# Designing a minibinder against an archaeal glycine cleavage protein H

An arginine projects from a strand of archaeal glycine cleavage system protein H, in a site that also offers several phenylalanines and a loop bearing adjacent lysines. This protein is the target of a 91-residue minibinder. Nothing here is measured: all structures and effects on binding are computed.

Target sequence: MELKSADVLKVGELEFPLDRFYYRGKKSHIWVKSRDGIDEVGMDAFLVHSVGYLNYVSINTGEVKQGKGVGNFESAKFVSRIFSPISGKIIEVNQKALDNPRQINASPYTTWLFKIEPSNPEELKGDDFISSSIELKEWVEADLIELDGE

Starting binder sequence: MNMEKARELLVKAKRALKELEEGDPNEAARELDEVLDEMEKYATFGDAKYVFKVMFYIDAYFQSGGDNEQDLKDIIDANRELIAFMEKLLQ

Computed backbone of the complex, before any changes:
């Protein structure tokens, strides 16, 4: 069975693989991909597009609740806190990505920021996560309109 | 945004600014962080950048030990920018 376009949602020139979860809480554009009981977390294509080249990223390890700050990022256009999309224990930071944040710009879906052991897996099906490709498209389109109105 | 709620939060942000400048800056920064968390819930995507900027500088301030004058100034400057934005929004 060949891979189909339904495996990746396109909104304009932005791509959103459908093999992961997308967190919209805290105005975030953060993806979560489950892998052998450990979740990888990274920035999606909209976030990278909107903030431009990243100059600084930091992530703290340890226990965190969904929607709480775990680190920060900075680009020429934007600074922000990074929020965890799920509750759990952050057990690993992708130090290569933090040492060279432009890798995130180049490959946002392979350049994870941190790994987390989830403490409440039901959060991935909660209201703060996008539940369908239709909702994903609508959400990204709405945020693109807001970005362009700046 | 609920305009009554936005005006309430603006008053709190202004009080936090005075406390940052004249009071206990660490307590003020922590109180401001709580105000910002509430503001984010009511902001649009485009407006939330002002909130996130203040949050960024609060984090930098405490990561540097909670006594760096430039980091404190950065919180104050970002908070003034947020206040100015909110005042314009609420005209």
């Amino acid at each position: 069975m060949e891979l189909k376009s339904a495996d990746v949602l396109k909104v304009g020139e932005l791509e959103f693989p459908l093999d992961r979860f997308y967190y919209r809480g805290k105005k975030s554009h953060i993806w979560v991909k489950s892998r052998d009981g450990i979740d990888e977390v990274g920035m999606d294509a909209f976030l990278v597009h909107s903030v431009g080249y990243l100059n600084y990223v930091s992530i703290n390890t340890g226990e965190v609740k969904q929607g709480k700050g775990v680190g920060n990022f900075e680009s020429a256009k934007f600074v922000s806190r990074i929020f965890s999309p799920i509750s759990g224990k952050i057990i690993e930071v992708n130090q290569k990505a933090l040492d060279n944040p432009r890798q995130i710009n180049a490959s946002p879906y392979t350049t994870w920021l941190f790994k987390i052991e989830p403490s409440n897996p039901e959060e991935l099906k909660g209201d703060d996560f996008i539940s369908s490709s239709i909702e994903l498209k609508e959400w990204v389109e709405a945020d693109l309109i807001e970005l362009d109105g700046e | 945004m609920n305009m009554e709620k936005a005006r309430e939060l603006l008053v709190k942000a202004k009080r936090a600014l005075k406390e940052l400048e004249e009071g206990d800056p660490n307590e003020a920064a922590r109180e401001l962080d709580e105000v910002l968390d509430e503001m984010e819930k009511y902001a649009t995507f485009g407006d939330a950048k002002y909130v996130f900027k203040v949050m960024f500088y609060i984090d930098a301030y405490f990561q540097s030990g909670g006594d760096n004058e430039q980091d404190l100034k950065d919180i104050i400057d970002a908070n003034r920018e947020l206040i100015a934005f909110m005042e314009k929004l609420l005209q």

From the binder's second helix, D33 forms a salt bridge with target R81, D37 with target K26, and E40 with target K26 and K27. The third helix lays F45, F52, M55 and F56 against the target, while its D59 meets target N72 and R81.

Every replacement is in the binder. Each candidate is made from and compared with the baseline, the best design up to that point.

## 1. D37N, A43Y and T44Q

In the presence of D37N, A43Y and T44Q, predicted binding is greatly diminished. No reliable bound structure emerges. In the baseline, D37 pairs with target K26, the A43 backbone hydrogen-bonds to target K27, and T44 grazes target K27 and E146. Either the lost charge or the bulkier loop could be responsible.

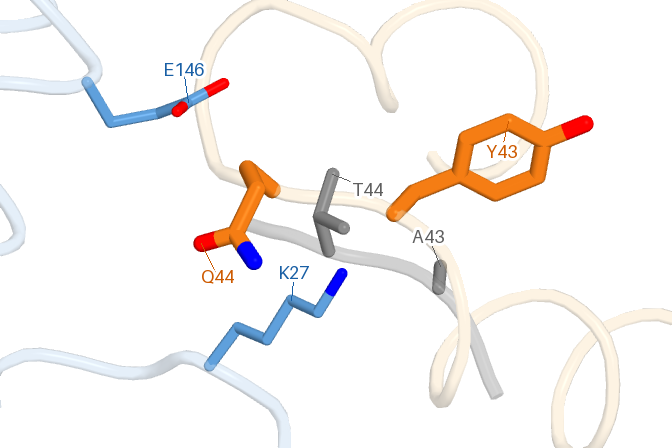
A43Y and T44Q near target K27 and E146, with old side chains gray, new ones orange and target residues blue. These views use one predicted model apiece and draw its polar contacts as dashes; the text follows the consensus of the predictions, so the two can differ.

## 2. F56Y

The binder is changed by F56Y, and predicted binding is enhanced. On the third helix, F56 packs against target N72, E74, V79 and S80. Tyrosine keeps the packing on N72, V79 and S80 and hydrogen-bonds to E74, while binder M55 gains contact with target F83. A ring tipped with a hydroxyl plausibly suits this partly polar surface. The candidate becomes the baseline.

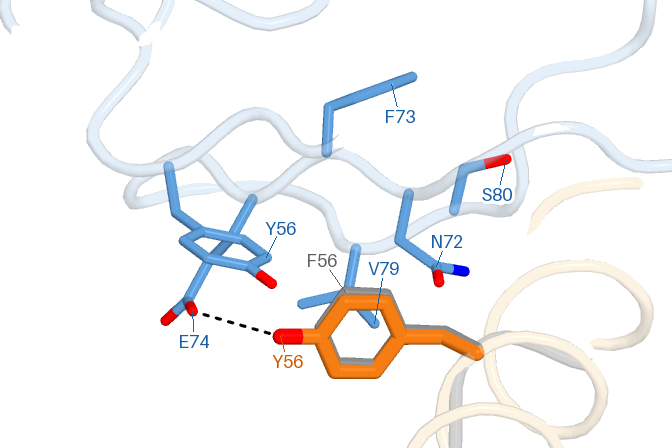
F56Y among target N72, E74, V79 and S80.

## 3. E40K, D47E and Y56M

The candidate assessed here combines E40K, D47E and Y56M, and its predicted binding is far weaker than the baseline's. It cannot be placed with confidence. E40K puts a positive charge where an acid paired with target K26 and K27, Y56M removes the ring and hydroxyl, and D47E keeps an acid at a position near target E150. Their separate costs are unknown.

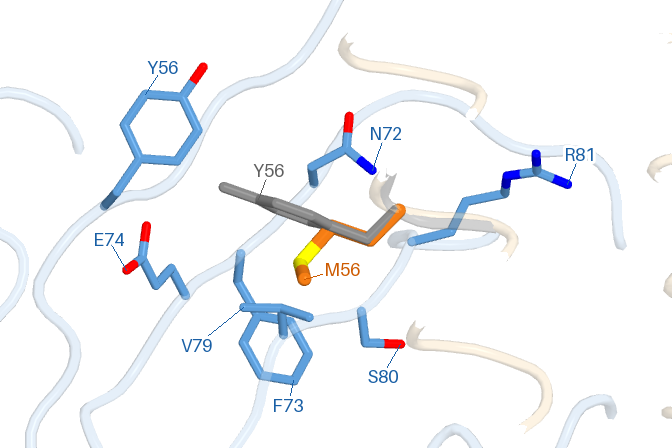
Y56M, laid onto the baseline's pose, near target N72, E74 and V79.

## 4. D59N

If D59N goes ahead, the baseline is expected to remain much the better binder. The candidate has no dependable binding mode. D59, on the third helix, packs against and hydrogen-bonds to target N72 and forms a salt bridge with target R81. Asparagine has nearly the same shape but no charge, which suggests that the charge matters.

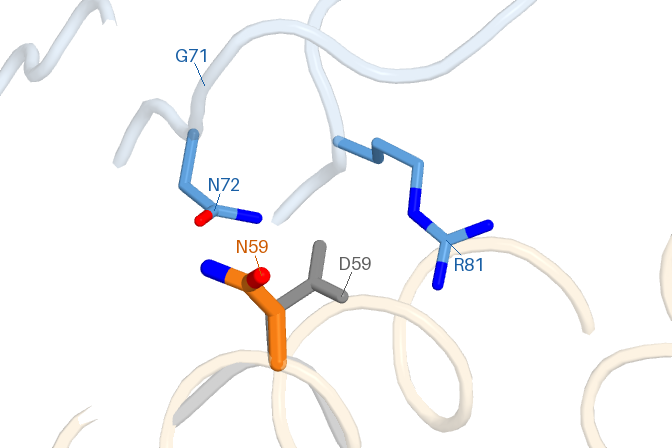
D59N, laid onto the baseline's pose, beside target N72 and R81.

## 5. M55A

With M55A, predicted engagement of the target fades sharply. The model finds no convincing complex. M55 lies against target R81 and F83, where a flexible, nonpolar chain can cover both the arginine's stem and the aromatic ring. Alanine is probably too short to do so.

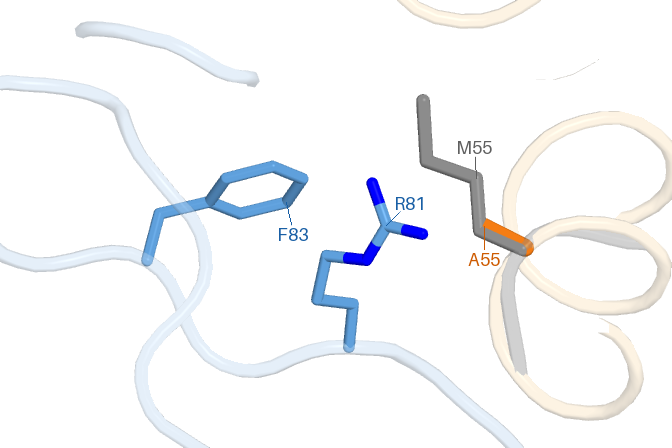
M55A, laid onto the baseline's pose, facing target R81 and F83.

## 6. D59E

With D59E introduced, predicted affinity falls steeply. The binder's placement becomes uncertain even though the charge is preserved. Glutamate is one methylene longer, so meeting target N72 and R81 together seems to depend on reach as well.

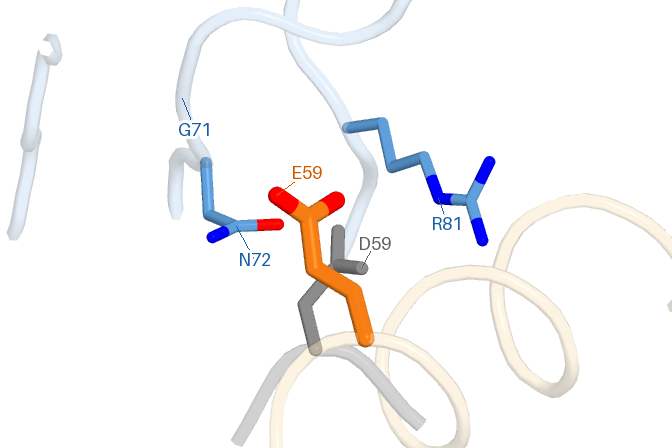
D59E near target G71, N72 and R81.

## 7. D37S

In the presence of D37S, modelled binding is greatly diminished. Short, neutral serine cannot reproduce the salt bridge to target K26, and no reliable complex forms. This single change supports a need for the acid, and hints that D37N may have been enough to undermine candidate 1.

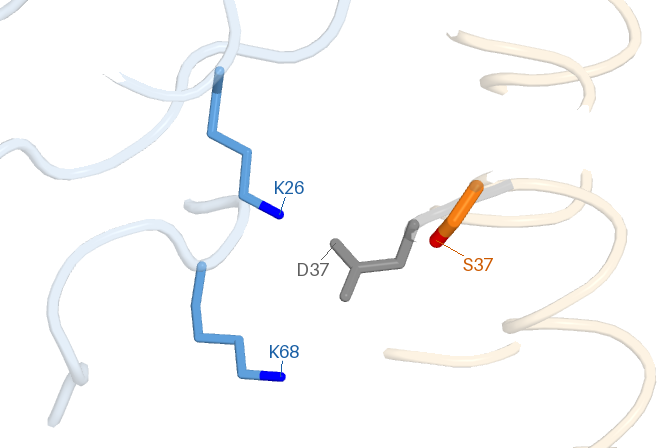
D37S with target K26 and K68.

## 8. F45A, K53Y and Y56W

The binder is changed by F45A, K53Y and Y56W, and a severe impairment of binding is predicted. No trustworthy arrangement results. F45A removes a ring that packs on target K27, F46, D143 and E146. K53Y adds bulk beside target V79, and Y56W gives up the hydroxyl that meets target E74. Lost packing and crowding are both possible causes.

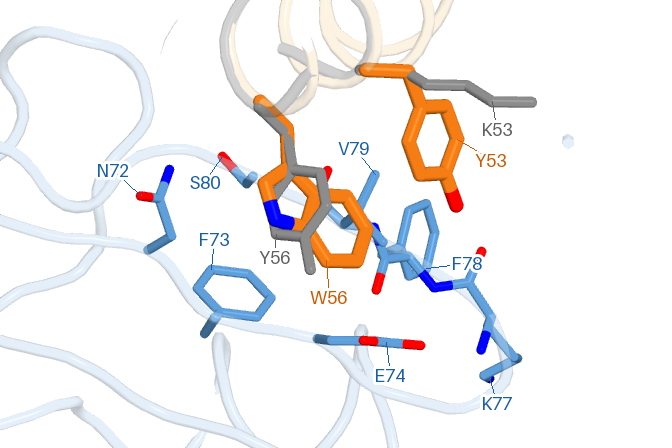
Y56W and K53Y, laid onto the baseline's pose, near target E74, F78 and V79.

## 9. Y56S

Here the Y56S candidate is assessed, and its computed binding is far weaker than the baseline's. Its position on the target is unresolved. Serine retains a hydroxyl but lacks the ring that carries it toward target E74 and covers target N72, V79 and S80. Since phenylalanine does support a complex, the ring is probably the larger contribution.

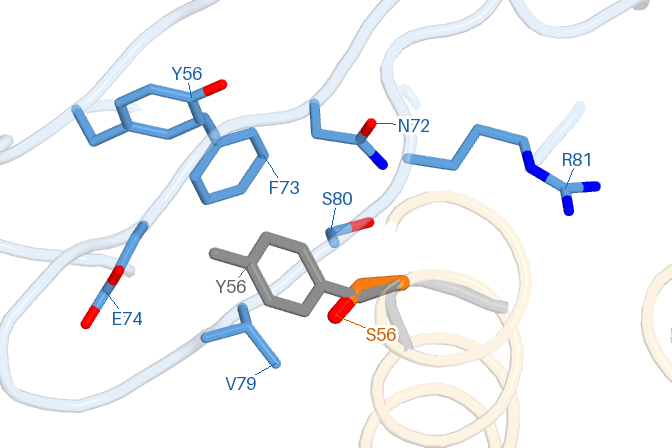
Y56S, laid onto the baseline's pose, opposite target N72, E74, V79 and S80.

## 10. D59Y

If D59Y goes ahead, the baseline is predicted to bind far better. The model settles on no credible complex. Tyrosine removes the charge that pairs with target R81 and brings a large ring to the spot beside target N72, which may be too tight for it.

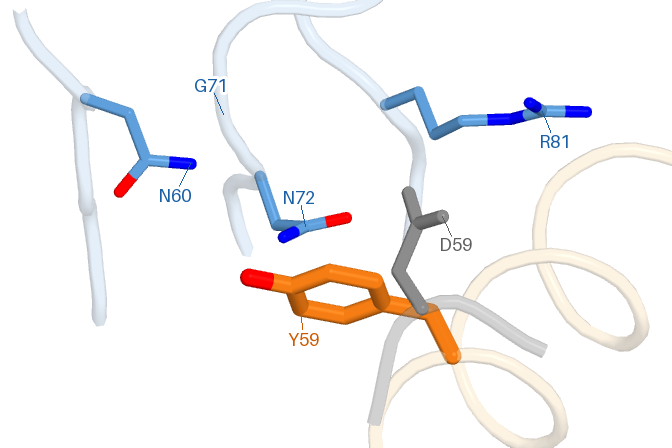
D59Y near target N60, N72 and R81.

## 11. D59S

With D59S, predicted engagement of the target fades, though less than with the other replacements here. Serine hydrogen-bonds to target R81 but loses the salt bridge and the contacts with target N72. Binder M55 leaves target F83 and gains a backbone hydrogen bond to R81, while binder F45 and A48 make new contacts with target E146 and K27, respectively. A small polar residue apparently fits, but only aspartate, of those tried, supplies both fit and charge.

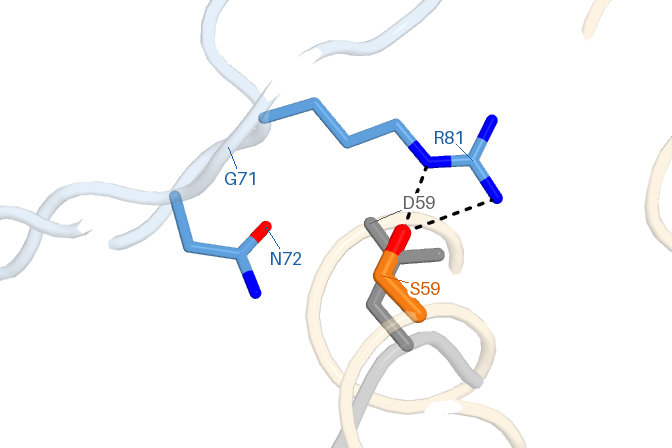
D59S beside target N72 and R81.

## 12. D47E, F52Y and Q63N

With D47E, F52Y and Q63N introduced, predicted affinity falls steeply. Y52 still packs on target S80 and F83, but trades packing on target K27 for a hydrogen bond to the target K26 backbone. E47 has no lasting contact, and N63 only brushes target N72. Binder F45 leaves target D143 and gains a backbone hydrogen bond to target E146. These modest shifts do not explain so large a loss.

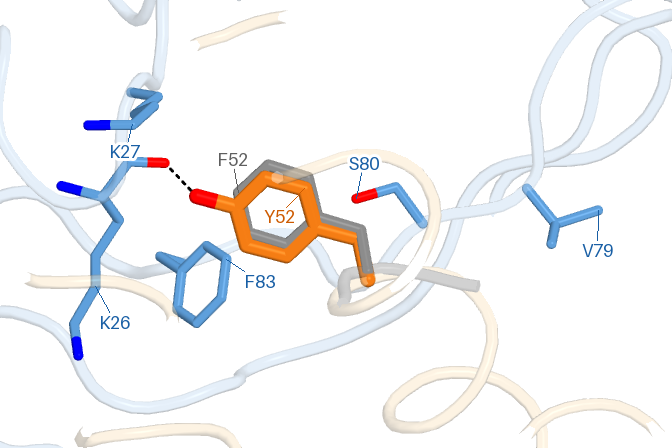
F52Y among target K26, K27, S80 and F83.

## 13. A43L

In the presence of A43L, modelled binding is enhanced. This loop residue keeps its backbone hydrogen bond to target K27 and adds no contact of its own. Nearby, binder F45 gives up packing on target E146 and gains target H29 and S50, and binder A48 packs on target K27. Leucine may act indirectly, by adjusting how the loop seats the third helix. The candidate becomes the baseline.

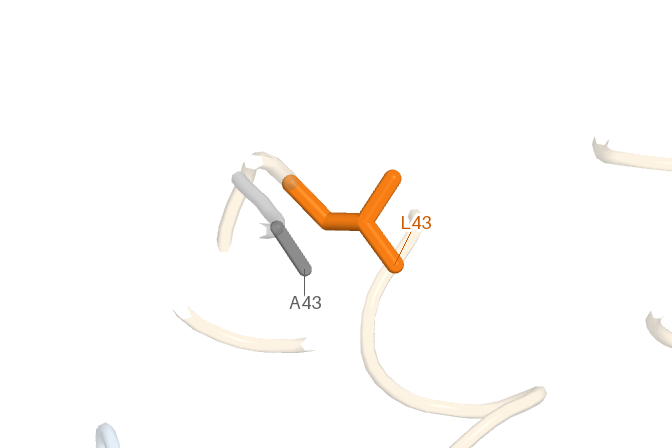
A43L, with no target residue close enough to be drawn.

## 14. E40I, K49M and F52K

The binder is changed by E40I, K49M and F52K, and binding is predicted to improve. I40 gives up the salt bridge to target K27, keeps the backbone hydrogen bond and packs on target K26. M49, like the lysine before it, lies on target F78, now without a charge. K52 preserves packing on target S80 and F83 and exchanges packing on K27 for hydrogen bonds to the backbone of K26 and K27. Lysine suits this in principle, having a nonpolar stem and a tip that can donate to carbonyls.

Elsewhere, binder K41 gains a backbone hydrogen bond to target K27, binder Y57 reaches target V79, and binder F45 moves from target D143 to L47. No single replacement can be credited, and all three enter the baseline.

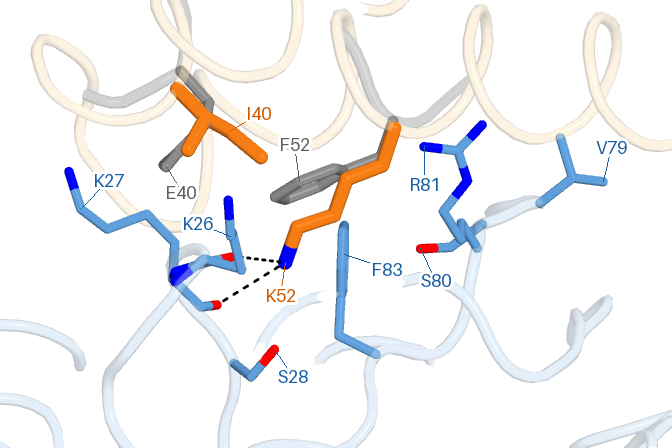
F52K and E40I around target K26, K27, S80 and F83.

## 15. Q63K

The Q63K candidate is assessed here, and its predicted binding is on par with the baseline's. On the third helix, glutamine skims target N60 and N72, while lysine skims the target's own Y56 and S58. The position seems too peripheral for the added charge to matter, and Q63 stays.

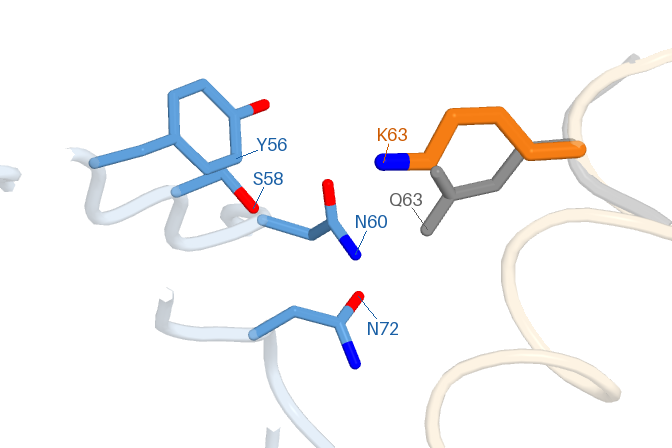
Q63K near target Y56, S58, N60 and N72.

## 16. F45S, A48Q and I58Y

If F45S, A48Q and I58Y go ahead, the baseline is expected to be far the better binder. No reliable complex is found. Serine removes the ring nestled among target H29, F46, L47 and S50. Glutamine may crowd target K27, and tyrosine enlarges a residue that only grazes target R81. Candidate 8 also loses F45, but neither candidate tests that loss alone.

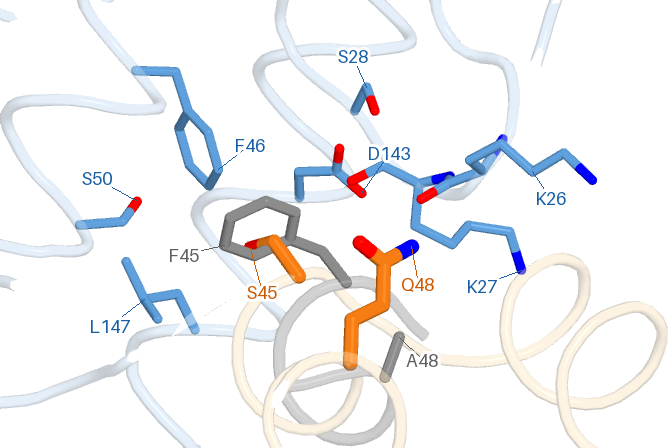
F45S and A48Q, laid onto the baseline's pose, near target K27, F46 and S50.

## 17. M49R

With M49R, predicted engagement of the target remains about steady. Arginine still packs on target F78 and adds hydrogen bonds to target S50, including its backbone. However, binder K52 loses its bond to the target K26 backbone while gaining packing on K27, and binder Y57 leaves target V79. Gains and losses may cancel, and M49 stays.

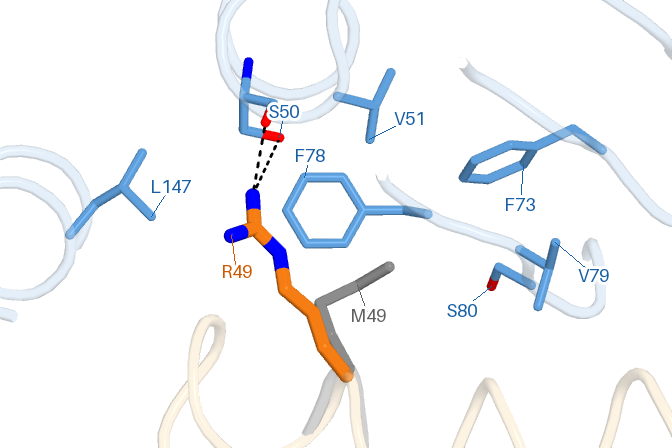
M49R beside target S50 and F78.

## 18. K52R, Y56K and I58E

With K52R, Y56K and I58E introduced, predicted affinity falls steeply. K56 keeps tyrosine's packing partners and forms a salt bridge with target E74, while E58 forms one with target R81. R52 retains the bonds to the target K26 and K27 backbone but loses target F83. Binder M55 gains a backbone bond to target R81, but binder K41 loses its bond to target K27, and binder D59 parts from target N72. The new charge pairs apparently cannot offset the lost contacts and the missing ring.

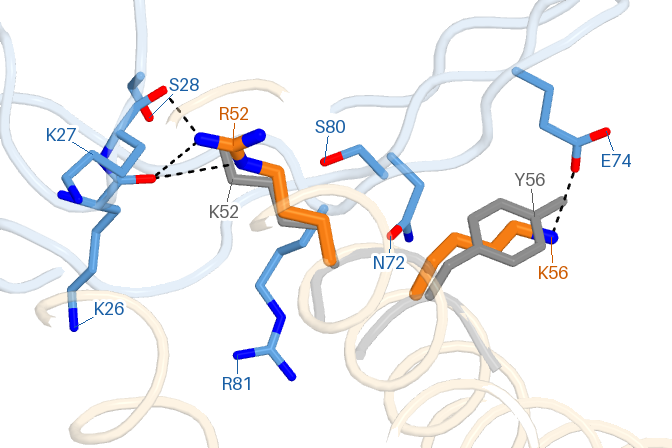
K52R and Y56K near target K26, K27, E74 and S80.

## What the target asks of a binder

The best design is candidate 14, which carries E40I, A43L, K49M, F52K and F56Y. It is predicted to bind far better than the starting design, and its interface is modelled with confidence.

Final binder sequence: MNMEKARELLVKAKRALKELEEGDPNEAARELDEVLDEMIKYLTFGDAMYVKKVMYYIDAYFQSGGDNEQDLKDIIDANRELIAFMEKLLQ

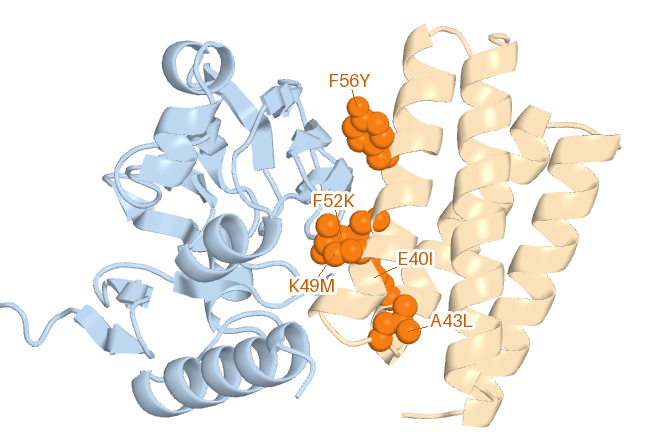
The final complex, with the target pale blue, the binder pale orange and side chains that differ from the start shown as orange spheres.

The predictions favor aspartate at binder position 37, opposite target K26, and at 59, between target N72 and R81. Binder D33 also pairs with R81, though it is never varied. Position 55 favors a long nonpolar chain over target R81 and F83, and position 56 an aromatic ring, best as a tyrosine that reaches target E74. Phenylalanine at 45, against target H29, F46, L47 and S50, also looks important, although the evidence comes from combined replacements.

Around the target's lysine loop, the predictions favor backbone hydrogen bonds, with leucine at binder position 43 and, as a group with M49, isoleucine at 40 and lysine at 52. Position 49 accepts methionine or arginine against target F78, and position 63 glutamine or lysine.

They argue against neutralizing D37 or D59, lengthening D59, or shrinking the side chains at 55 and 56. They also caution against adding salt bridges at the expense of packing and hydrogen bonds already in place.